What makes a nanobody fit a bacterial CENP-V/GFA domain-containing protein

The residue that stands out at this site is an aspartate on a strand of the target, because several binder side chains converge on it at once: a leucine packs on it, two tyrosines hydrogen-bond to it and an arginine forms a salt bridge with it. The target is a CENP-V/GFA domain-containing protein from Gammaproteobacteria, and the binder is a nanobody. A structure prediction model supplied both the poses and the verdicts below, so everything here is computed and nothing was measured.

Target sequence: MDSYDGNCGCGKVTFSLSLPKLLHQYSPRKCDCDFCVARDIAYLSDPEGLLDIECSEPLDVQRQGSDQAEFVSCPHCKSVIAATFQAREKRVGAVNAALLQARSALGESMVVSPKVLTPAQKVARWQTLWLTVKMPGGARR

Starting nanobody: DVQLQASGGGSVQAGGSLRLSCVASQNIDDSTLMGWYRQVPGSQRERVALILDDRTSYAGSVEGRFTISRDNAKNSIYLQMNNLKPEDSAVYYCRAYRGKYYWGQGTQVTVSS

Modelled complex:
């Protein structure tokens, strides 16, 4: 896999994204929920990929409404790094594609509407689409 | 806590090869994310290679020249560095993830032209 670097707006959070395909083969997914639209977030993932997040301070982790996903953000500049979900044996997630240094090499974004799915359908979708996430304190909650 | 000991650094002429080793103090397995990083004085530490399960990942600057591998029986990872360039000169660190990140002591690699 090739790996690509990224960071939050202020630089305190850094990450590496490992993908089995070239960046131009990916189309980031724009979620049409109010939270993601307000932040202009397009998500990138691959089930065989890896997101490795580093920060010297505890990351900000929040749920939105009754949503099952946890949004991981910089504790300083509040940039959303990734949407994540703690599955039984691993954390899965999708990265905010705008934070990639090589983001200009990505394919065109597409709009998706996961909000029309049931909670069980969302979890099934995440486990088929999302990548492995490693982050400080992430394995122990 | 995981203690990591990196070794195998040294001086080599451009085009040469080196193999780095990193031994962990506790058992590691395929689910343990491990990797190699490097740092030149005055610069940020940069990722070189990662390994998780049978998945390997490389920075673009080293792809095709460097190979990361794992031997769980020896609690070790390795970095085979071929076709070394002066730009590869740095202190190399290994890292392991076990609920949090653990760093080894660095090993110096110097590539002369």
């Amino acid at each position: 896999m090739d790996s690509y670097d990224g960071n939050c707006g202020c630089g305190k959070v850094t990450f590496s994204l490992s993908l089995p395909k070239l960046l131009h083969q990916y189309s980031p997914r724009k979620c049409d929920c109010d939270f993601c639209v307000a932040r202009d977030i397009a998500y990138l993932s691959d089930p065989e990929g890896l997101l490795d997040i580093e920060c010297s301070e505890p990351l900000d982790v929040q749920r939105q409404g009754s949503d099952q996903a946890e949004f991981v953000s910089c504790p300083h500049c509040k940039s959303v790094i990734a949407a994540t979900f703690q599955a039984r044996e691993k954390r899965v997630g999708a990265v905010n594609a705008a934070l990639l240094q090589a983001r200009s090499a990505l394919g065109e974004s597409m709009v998706v509407s996961p909000k029309v799915l049931t909670p069980a359908q969302k979890v099934a979708r995440w486990q088929t689409l999302w990548l492995t996430v490693k982050m400080p304190g992430g394995a122990r909650r | 806590d995981v203690q990591l000991q990196a070794s195998g650094g040294g001086s080599v002429q451009a085009g040469g090869s080196l193999r780095l080793s990193c031994v962990a103090s506790q058992n590691i397995d395929d689910s343990t994310l491990m990797g190699w990083y490097r740092q030149v004085p005055g610069s940020q530490r940069e990722r070189v290679a990662l390994i998780l399960d049978d998945r390997t990942s490389y920075a673009g600057s080293v792809e095709g020249r460097f190979t990361i591998s794992r031997d769980n029986a020896k609690n070790s990872i390795y970095l085979q560095m071929n076709n070394l360039k002066p730009e590869d000169s740095a202190v190399y660190y290994c890292r392991a993830y076990r609920g949090k990140y653990y760093w080894g002591q660095g090993t110096q690699v110097t590539v002369s032209s």

Both chains are numbered straight through from their first residue, so the nanobody numbers don't follow an antibody scheme. The aspartate is target Asp52, and the binder residues on it were Leu33 (CDR1), Tyr37 (framework), Arg95 and Tyr101 (both CDR3). CDR2 lay along the target's first residues, with the backbones of Thr56 and Tyr58 hydrogen-bonded to target Met1. CDR3 also reached target Lys134 to Ala139. Each candidate below was compared with the current lead, which at first was the starting design.

Bottom line on Leu50Lys, Arg55Asp and Ala59His, all in CDR2: much poorer predicted binding. Arg55 had packed on target Met1 and hydrogen-bonded to Thr132 and to the backbone of Glu48 and Gly49, while Leu50 and Ala59 had made only slight contact. The model found no reliable placement for the candidate. Swapping a positive side chain for a negative one beside target Glu48 is a plausible problem, but the three mutations weren't separated. The starting design stayed the lead.

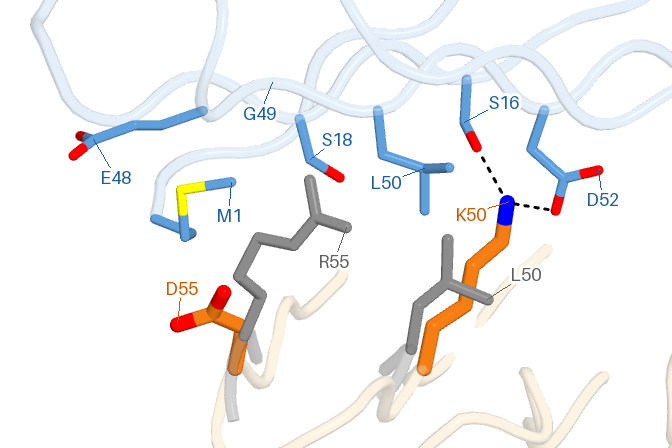
Close-up of Arg55Asp and Leu50Lys, with the old side chains gray, the new ones orange and target residues Met1, Ser16, Ser18, Glu48, Gly49, Leu50 and Asp52 blue. Here and below, any dashes link polar atoms that lie close in one sampled model; a bond that most other predictions lack is treated as absent in the text.

Variant Tyr58His, also in CDR2, is annotated as strongly affinity-lowering, by prediction only. Tyr58 had used its backbone to hydrogen-bond with target Met1 and Ser3. With histidine the interface was no longer predicted with confidence. Since those bonds came from the backbone, they don't explain why the side chain mattered so much. The lead didn't change.

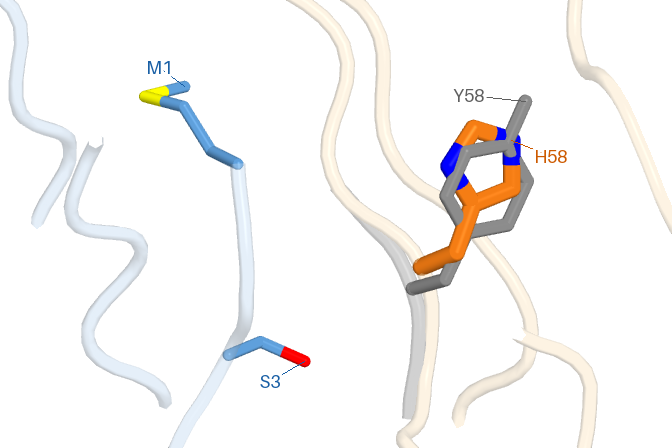
Close-up of Tyr58His beside target residues Met1 and Ser3.

In our computational screen, Tyr97Asp plus Tyr101Ile in CDR3 was predicted to weaken binding by a wide margin. Tyr97 had packed on target Lys134 and Ala139 and hydrogen-bonded to the backbone of Met135 and Ala139. Tyr101 had packed on Asp52, Met135 and Pro136, with hydrogen bonds to Asp52 and to the backbone of Ile53 and Lys134. No trustworthy pose came back. Isoleucine can't make a side-chain hydrogen bond, which probably hurt at 101, though the pair can't say how the blame divides. The starting design remained the lead.

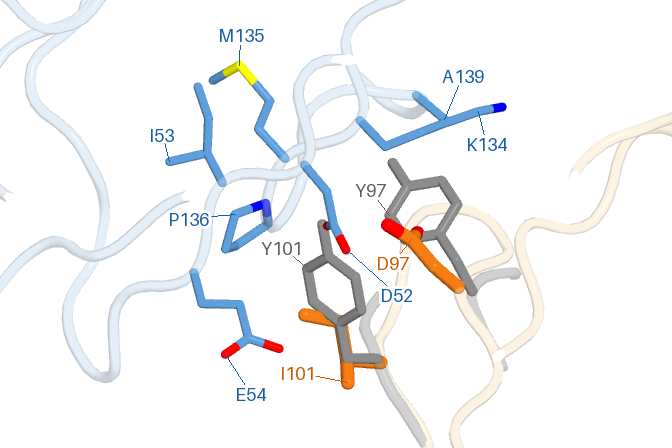
Close-up of Tyr101Ile and Tyr97Asp, laid onto the earlier design's pose, with target residues Asp52, Ile53, Glu54, Lys134, Met135, Pro136 and Ala139.

Carrying Arg95Trp and Gly99His, both in CDR3, the binder was, in relation to the current lead, severely impaired in predicted binding. Arg95 had formed salt bridges with target Asp52 and Glu54, and Gly99 had paired backbone to backbone with Gly137. The model couldn't settle on an interface. Tryptophan has no positive charge to offer two acids, a likely part of the loss, but Gly99His came along with it. This candidate was dropped too.

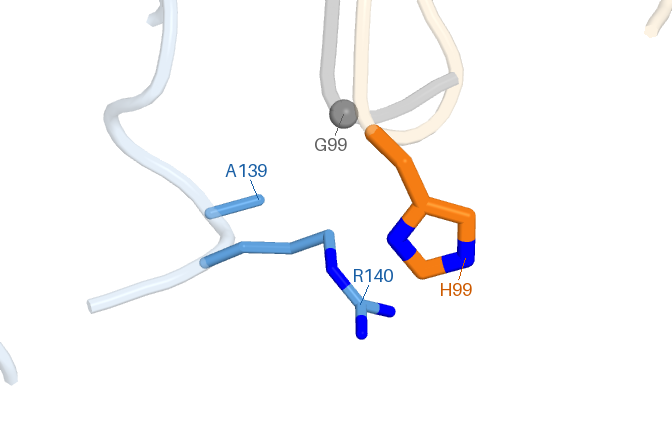
Close-up of Gly99His, laid onto the earlier design's pose, with target residues Ala139 and Arg140.

Bottom line on Leu33Val (CDR1) with Tyr101Phe (CDR3): much poorer binding, as modelled. Leu33 had packed on target Leu50, Asp52 and Lys134, and Tyr101 had the contacts described above. Confidence in the pose was lost again. Phenylalanine keeps the ring but lacks the hydroxyl, so losing hydrogen bonds is a reasonable suspicion, while the shorter valine may also have contributed. The lead stood.

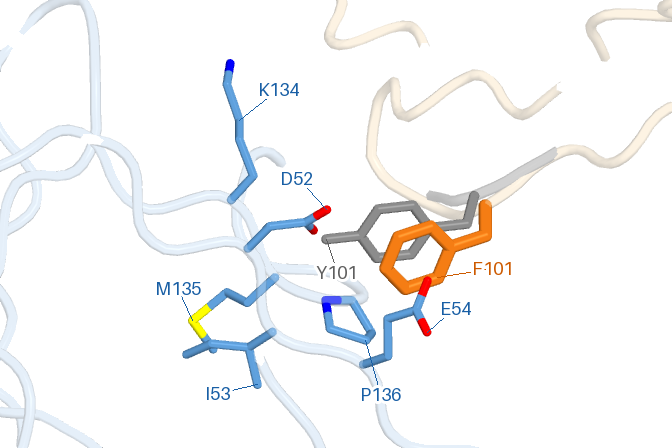
Close-up of Tyr101Phe, laid onto the earlier design's pose, with target residues Asp52, Ile53, Glu54, Lys134, Met135 and Pro136.

Variant Tyr97Arg, a single mutation in CDR3, is annotated as affinity-lowering in the predictions, a plain drop rather than a collapse in rank. The tyrosine's packing on target Lys134 and Ala139 was replaced by a side chain the model couldn't place reliably. Arginine brings a positive charge towards Lys134, which probably doesn't suit it. The starting design was kept.

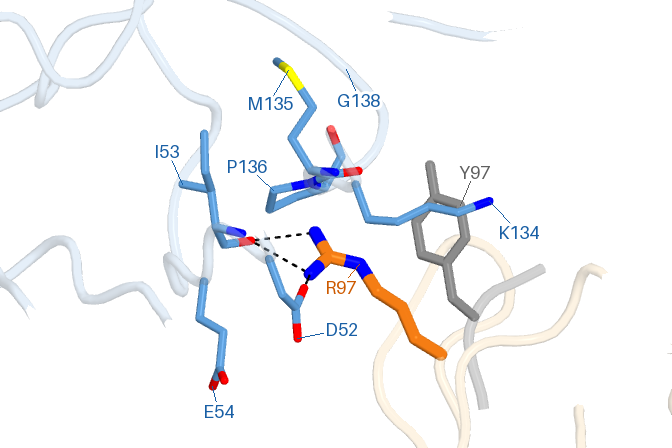
Close-up of Tyr97Arg with target residues Asp52, Ile53, Glu54, Lys134, Met135, Pro136 and Gly138.

In our computational screen, Tyr58Trp was predicted to strengthen binding. The backbone bonds to target Met1 and Ser3 were kept, and the tryptophan side chain added packing on Met1 and a hydrogen bond to Asp2. Some contacts went elsewhere, including Leu33 on target Leu50 and Tyr97 on Ala139. The larger aromatic surface over Met1 is the likeliest benefit. This mutation was carried forward, and the current lead now had Trp58.

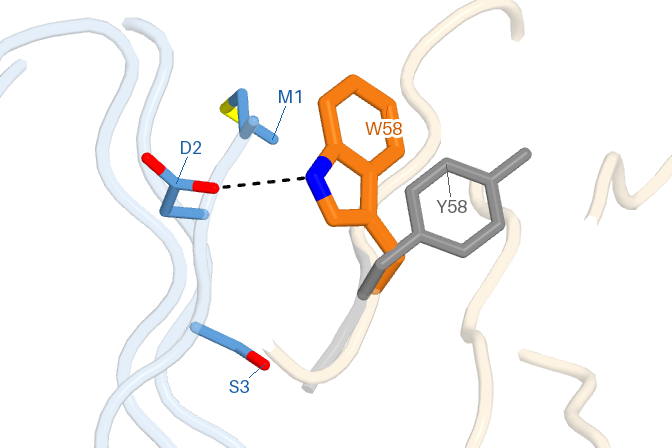
Close-up of Tyr58Trp with target residues Met1, Asp2 and Ser3.

Carrying Arg55Phe (CDR2) and Gly99Val (CDR3), the binder was, in relation to the current lead, greatly impaired in predicted binding. In that lead Arg55 packed on target Met1 and hydrogen-bonded to Thr132 and the Gly49 backbone, and Gly99 still paired with Gly137. The candidate had no dependable interface. Phenylalanine can't replace the arginine's hydrogen bonds, which may be part of it, but the two mutations were never split. The Trp58 design stayed the lead.

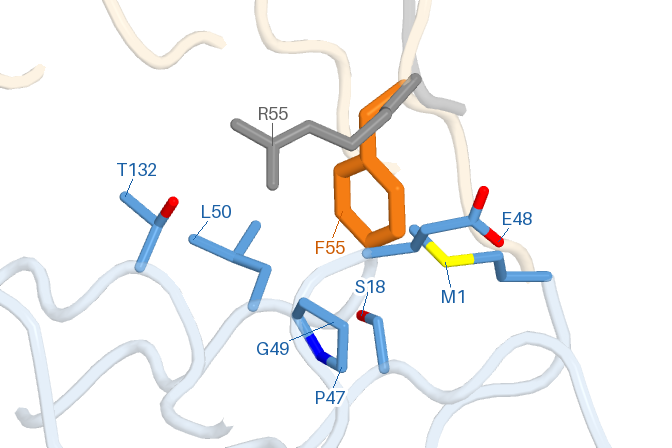
Close-up of Arg55Phe, laid onto the earlier design's pose, with target residues Met1, Ser18, Pro47, Glu48, Gly49, Leu50 and Thr132.

Bottom line on Leu52His, Trp58Tyr and Gly99Lys: far poorer predicted binding. Leu52 had packed on target Thr132 and Lys134, Trp58 had its contacts with Met1, Asp2 and Ser3, and Gly99 its backbone pairing. None of these could be placed with confidence afterwards. Tyr58 was simply the starting residue, so its return alone seems unlikely to account for such a large fall, but the contacts can't divide the rest. The lead was unchanged.

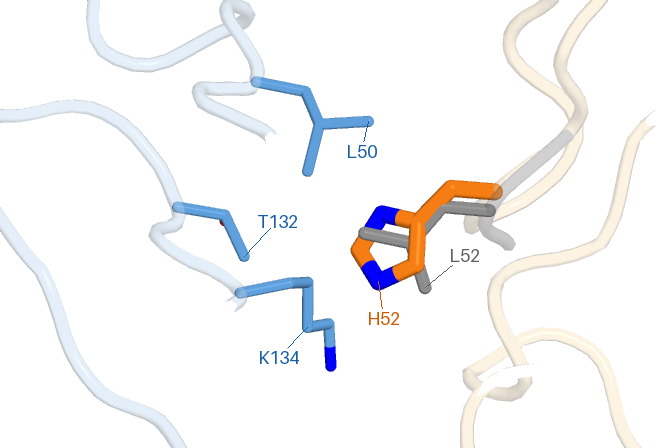
Close-up of Leu52His with target residues Leu50, Thr132 and Lys134.

Variant Leu52Tyr, on its own, is annotated as affinity-lowering by the model. Tyr52 kept the packing on target Thr132 and Lys134 and added Leu50, where Leu33 also regained contact. Meanwhile Arg55 lost its hydrogen bonds to Thr132 and the Gly49 backbone. With packing gained and polar contacts lost, the contacts don't give a clean explanation. The mutation wasn't kept.

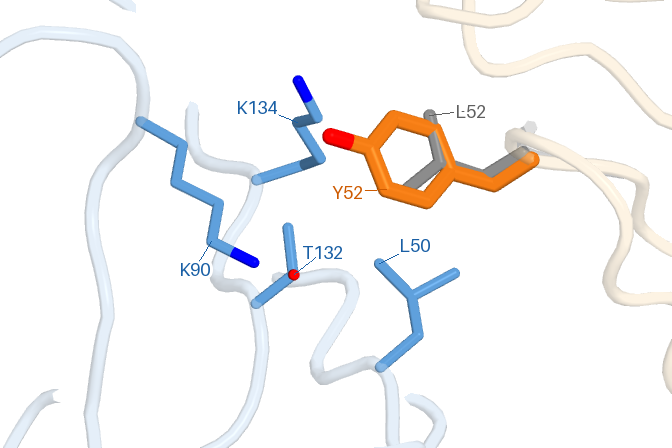
Close-up of Leu52Tyr with target residues Leu50, Lys90, Thr132 and Lys134.

In our computational screen, Thr56Ile in CDR2 was predicted to weaken binding. Its backbone pairing with target Met1 survived, but its neighbors suffered: Ser57 and Trp58 stopped packing on Met1, and Trp58 lost its bond to Asp2. The bulkier, greasier isoleucine may have disturbed them. The lead kept Thr56.

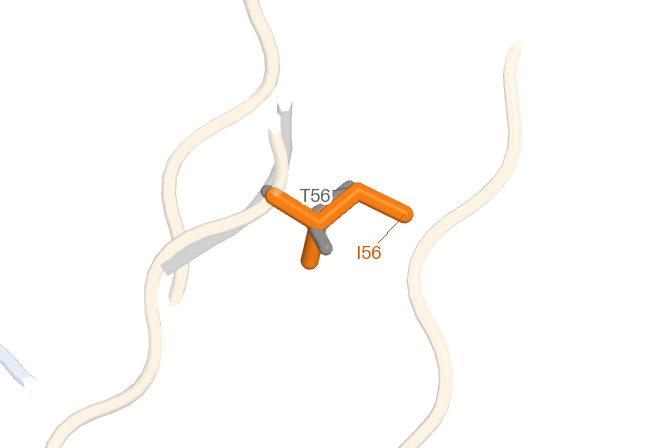
Close-up of Thr56Ile, where no target residue is close enough to be drawn.

Carrying Ser31Ala in CDR1, the binder was, in relation to the current lead, essentially unchanged in predicted binding. A backbone hydrogen bond from Ser31 to target Lys134 disappeared, and Arg55 gained one to the Glu48 backbone. The serine side chain hadn't been making that lost bond, so little seems to depend on it. The mutation wasn't carried forward.

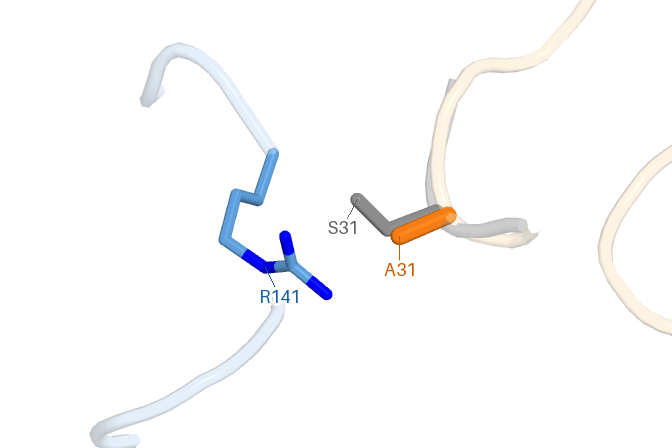
Close-up of Ser31Ala with target residue Arg141.

Bottom line on Leu50Lys, Leu52Trp and Tyr97Asp together: improved predicted binding. Lys50 formed a salt bridge with target Asp52 and a hydrogen bond to Ser16, where leucine had made only slight contact. Trp52 moved its packing to Met1, Ser18 and Leu50. Asp97 gave up the tyrosine's packing on Lys134 and Met135, and the Gly99 pairing and two Arg55 hydrogen bonds also went. The new charge pair at Asp52 is a sensible candidate for the gain, but no single mutation can claim it. All three were carried forward.

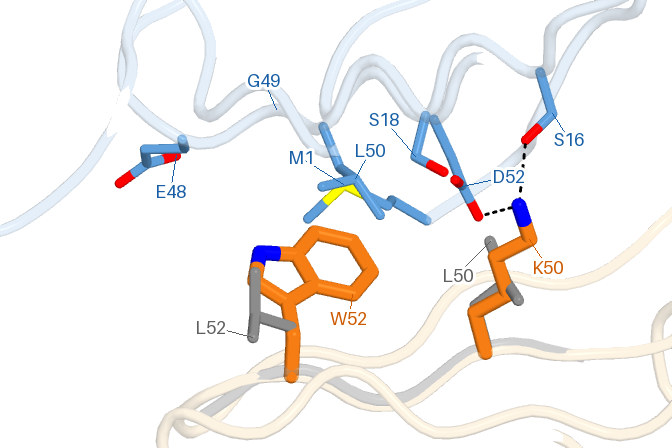
Close-up of Leu52Trp and Leu50Lys with target residues Met1, Ser16, Ser18, Glu48, Gly49, Leu50 and Asp52.

Variant Trp58Leu is annotated as strongly affinity-lowering, again a prediction. Trp58 had packed on target Met1 and hydrogen-bonded to Asp2, besides its backbone bonds. With leucine there was no credible pose. Leucine is smaller and can't hydrogen-bond through its side chain, which probably counted against it. The three-mutation design remained the lead.

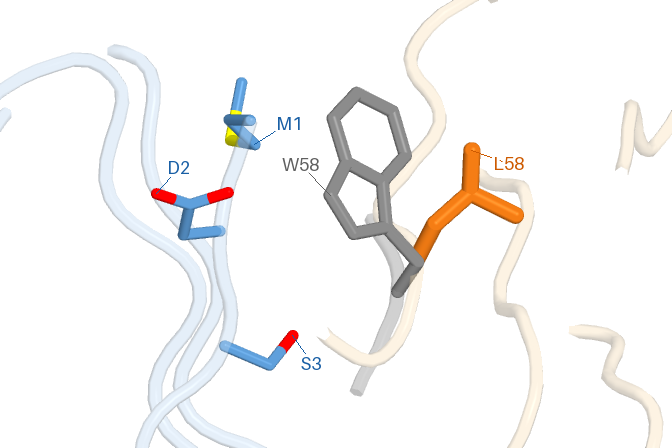
Close-up of Trp58Leu with target residues Met1, Asp2 and Ser3.

In our computational screen, Ser57Ala (CDR2) with Asp97Leu (CDR3) was predicted to strengthen binding. Ala57 still packed on target Met1 but lost the serine's hydrogen bond to Ser18. Leu97 packed on Lys134 and Met135, which the aspartate had hardly touched. Ser31 and Arg47 also gained hydrogen bonds to Lys134 and the Ser3 backbone. The restored packing at 97 is a reasonable explanation, though the pair wasn't separated. Both mutations were carried forward.

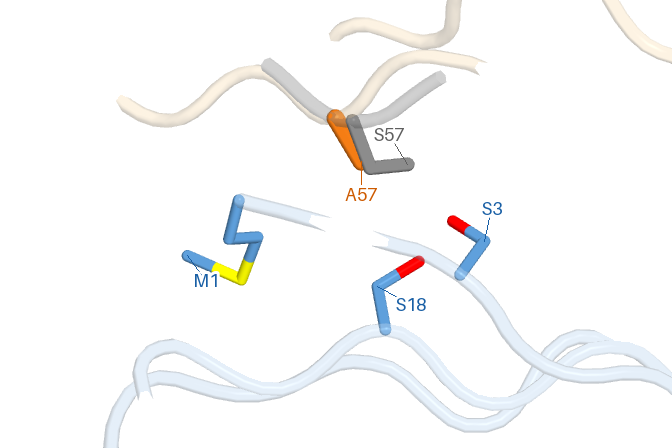
Close-up of Ser57Ala with target residues Met1, Ser3 and Ser18.

Carrying Trp58Arg, the binder was, in relation to the current lead, about unchanged in predicted binding. That is hard to read from the contacts: the packing on target Met1 and the bond to Asp2 were lost, Arg58 touched Met1 only lightly, and Arg55 and Thr56 lost contacts to Met1 too. The lead kept Trp58.

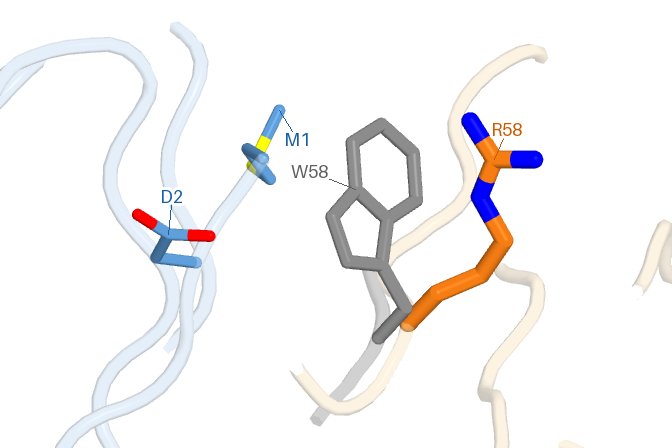
Close-up of Trp58Arg with target residues Met1 and Asp2.

The best design overall was therefore the one with Leu50Lys, Leu52Trp, Ser57Ala, Tyr58Trp and Tyr97Leu, ranked far above the start by the predictions.

Final nanobody: DVQLQASGGGSVQAGGSLRLSCVASQNIDDSTLMGWYRQVPGSQRERVAKIWDDRTAWAGSVEGRFTISRDNAKNSIYLQMNNLKPEDSAVYYCRALRGKYYWGQGTQVTVSS

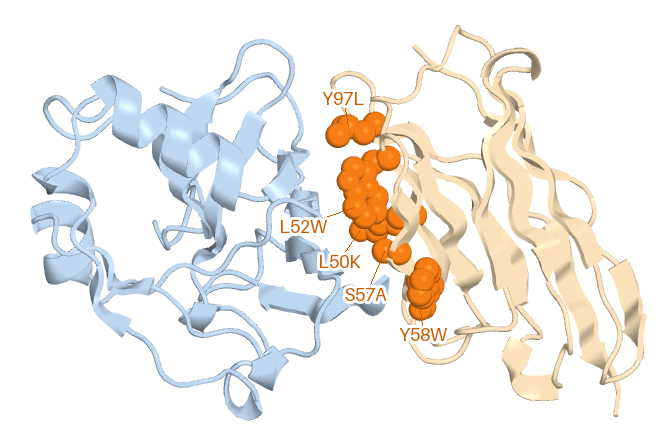
The whole final complex, target pale blue and binder pale orange, with the side chains that differ from the start as orange spheres.

What this target wants, going by the predictions, is positive charge around Asp52 and broad packing over Met1. In CDR3, keep Arg95 for target Asp52 and Glu54, and keep Tyr101, whose ring and hydroxyl both appear useful. Replacements at either position fell badly, though always alongside another mutation. Lys50 adds a second positive partner for Asp52. It failed in one combination and did well in another, so it depends on its company.

Over Met1, tryptophan is favored at 58: histidine and leucine did badly there, while arginine was tolerated in the final background for reasons the contacts don't show. Trp52 appeared only in a successful combination, whereas tyrosine alone at 52 was worse. Keep Thr56, and keep Arg55, since aspartate and phenylalanine both sat in failed combinations. At 97, facing target Lys134 and Met135, a side chain that packs without positive charge looks best. Leucine served in the final design, arginine was worse and aspartate gave mixed results. Leave Gly99 small, as every larger residue tried there came in a failing candidate, and treat Ser31 as a place with freedom. Glu63 still sits near target Asp2, a like-charge pairing that no candidate tested.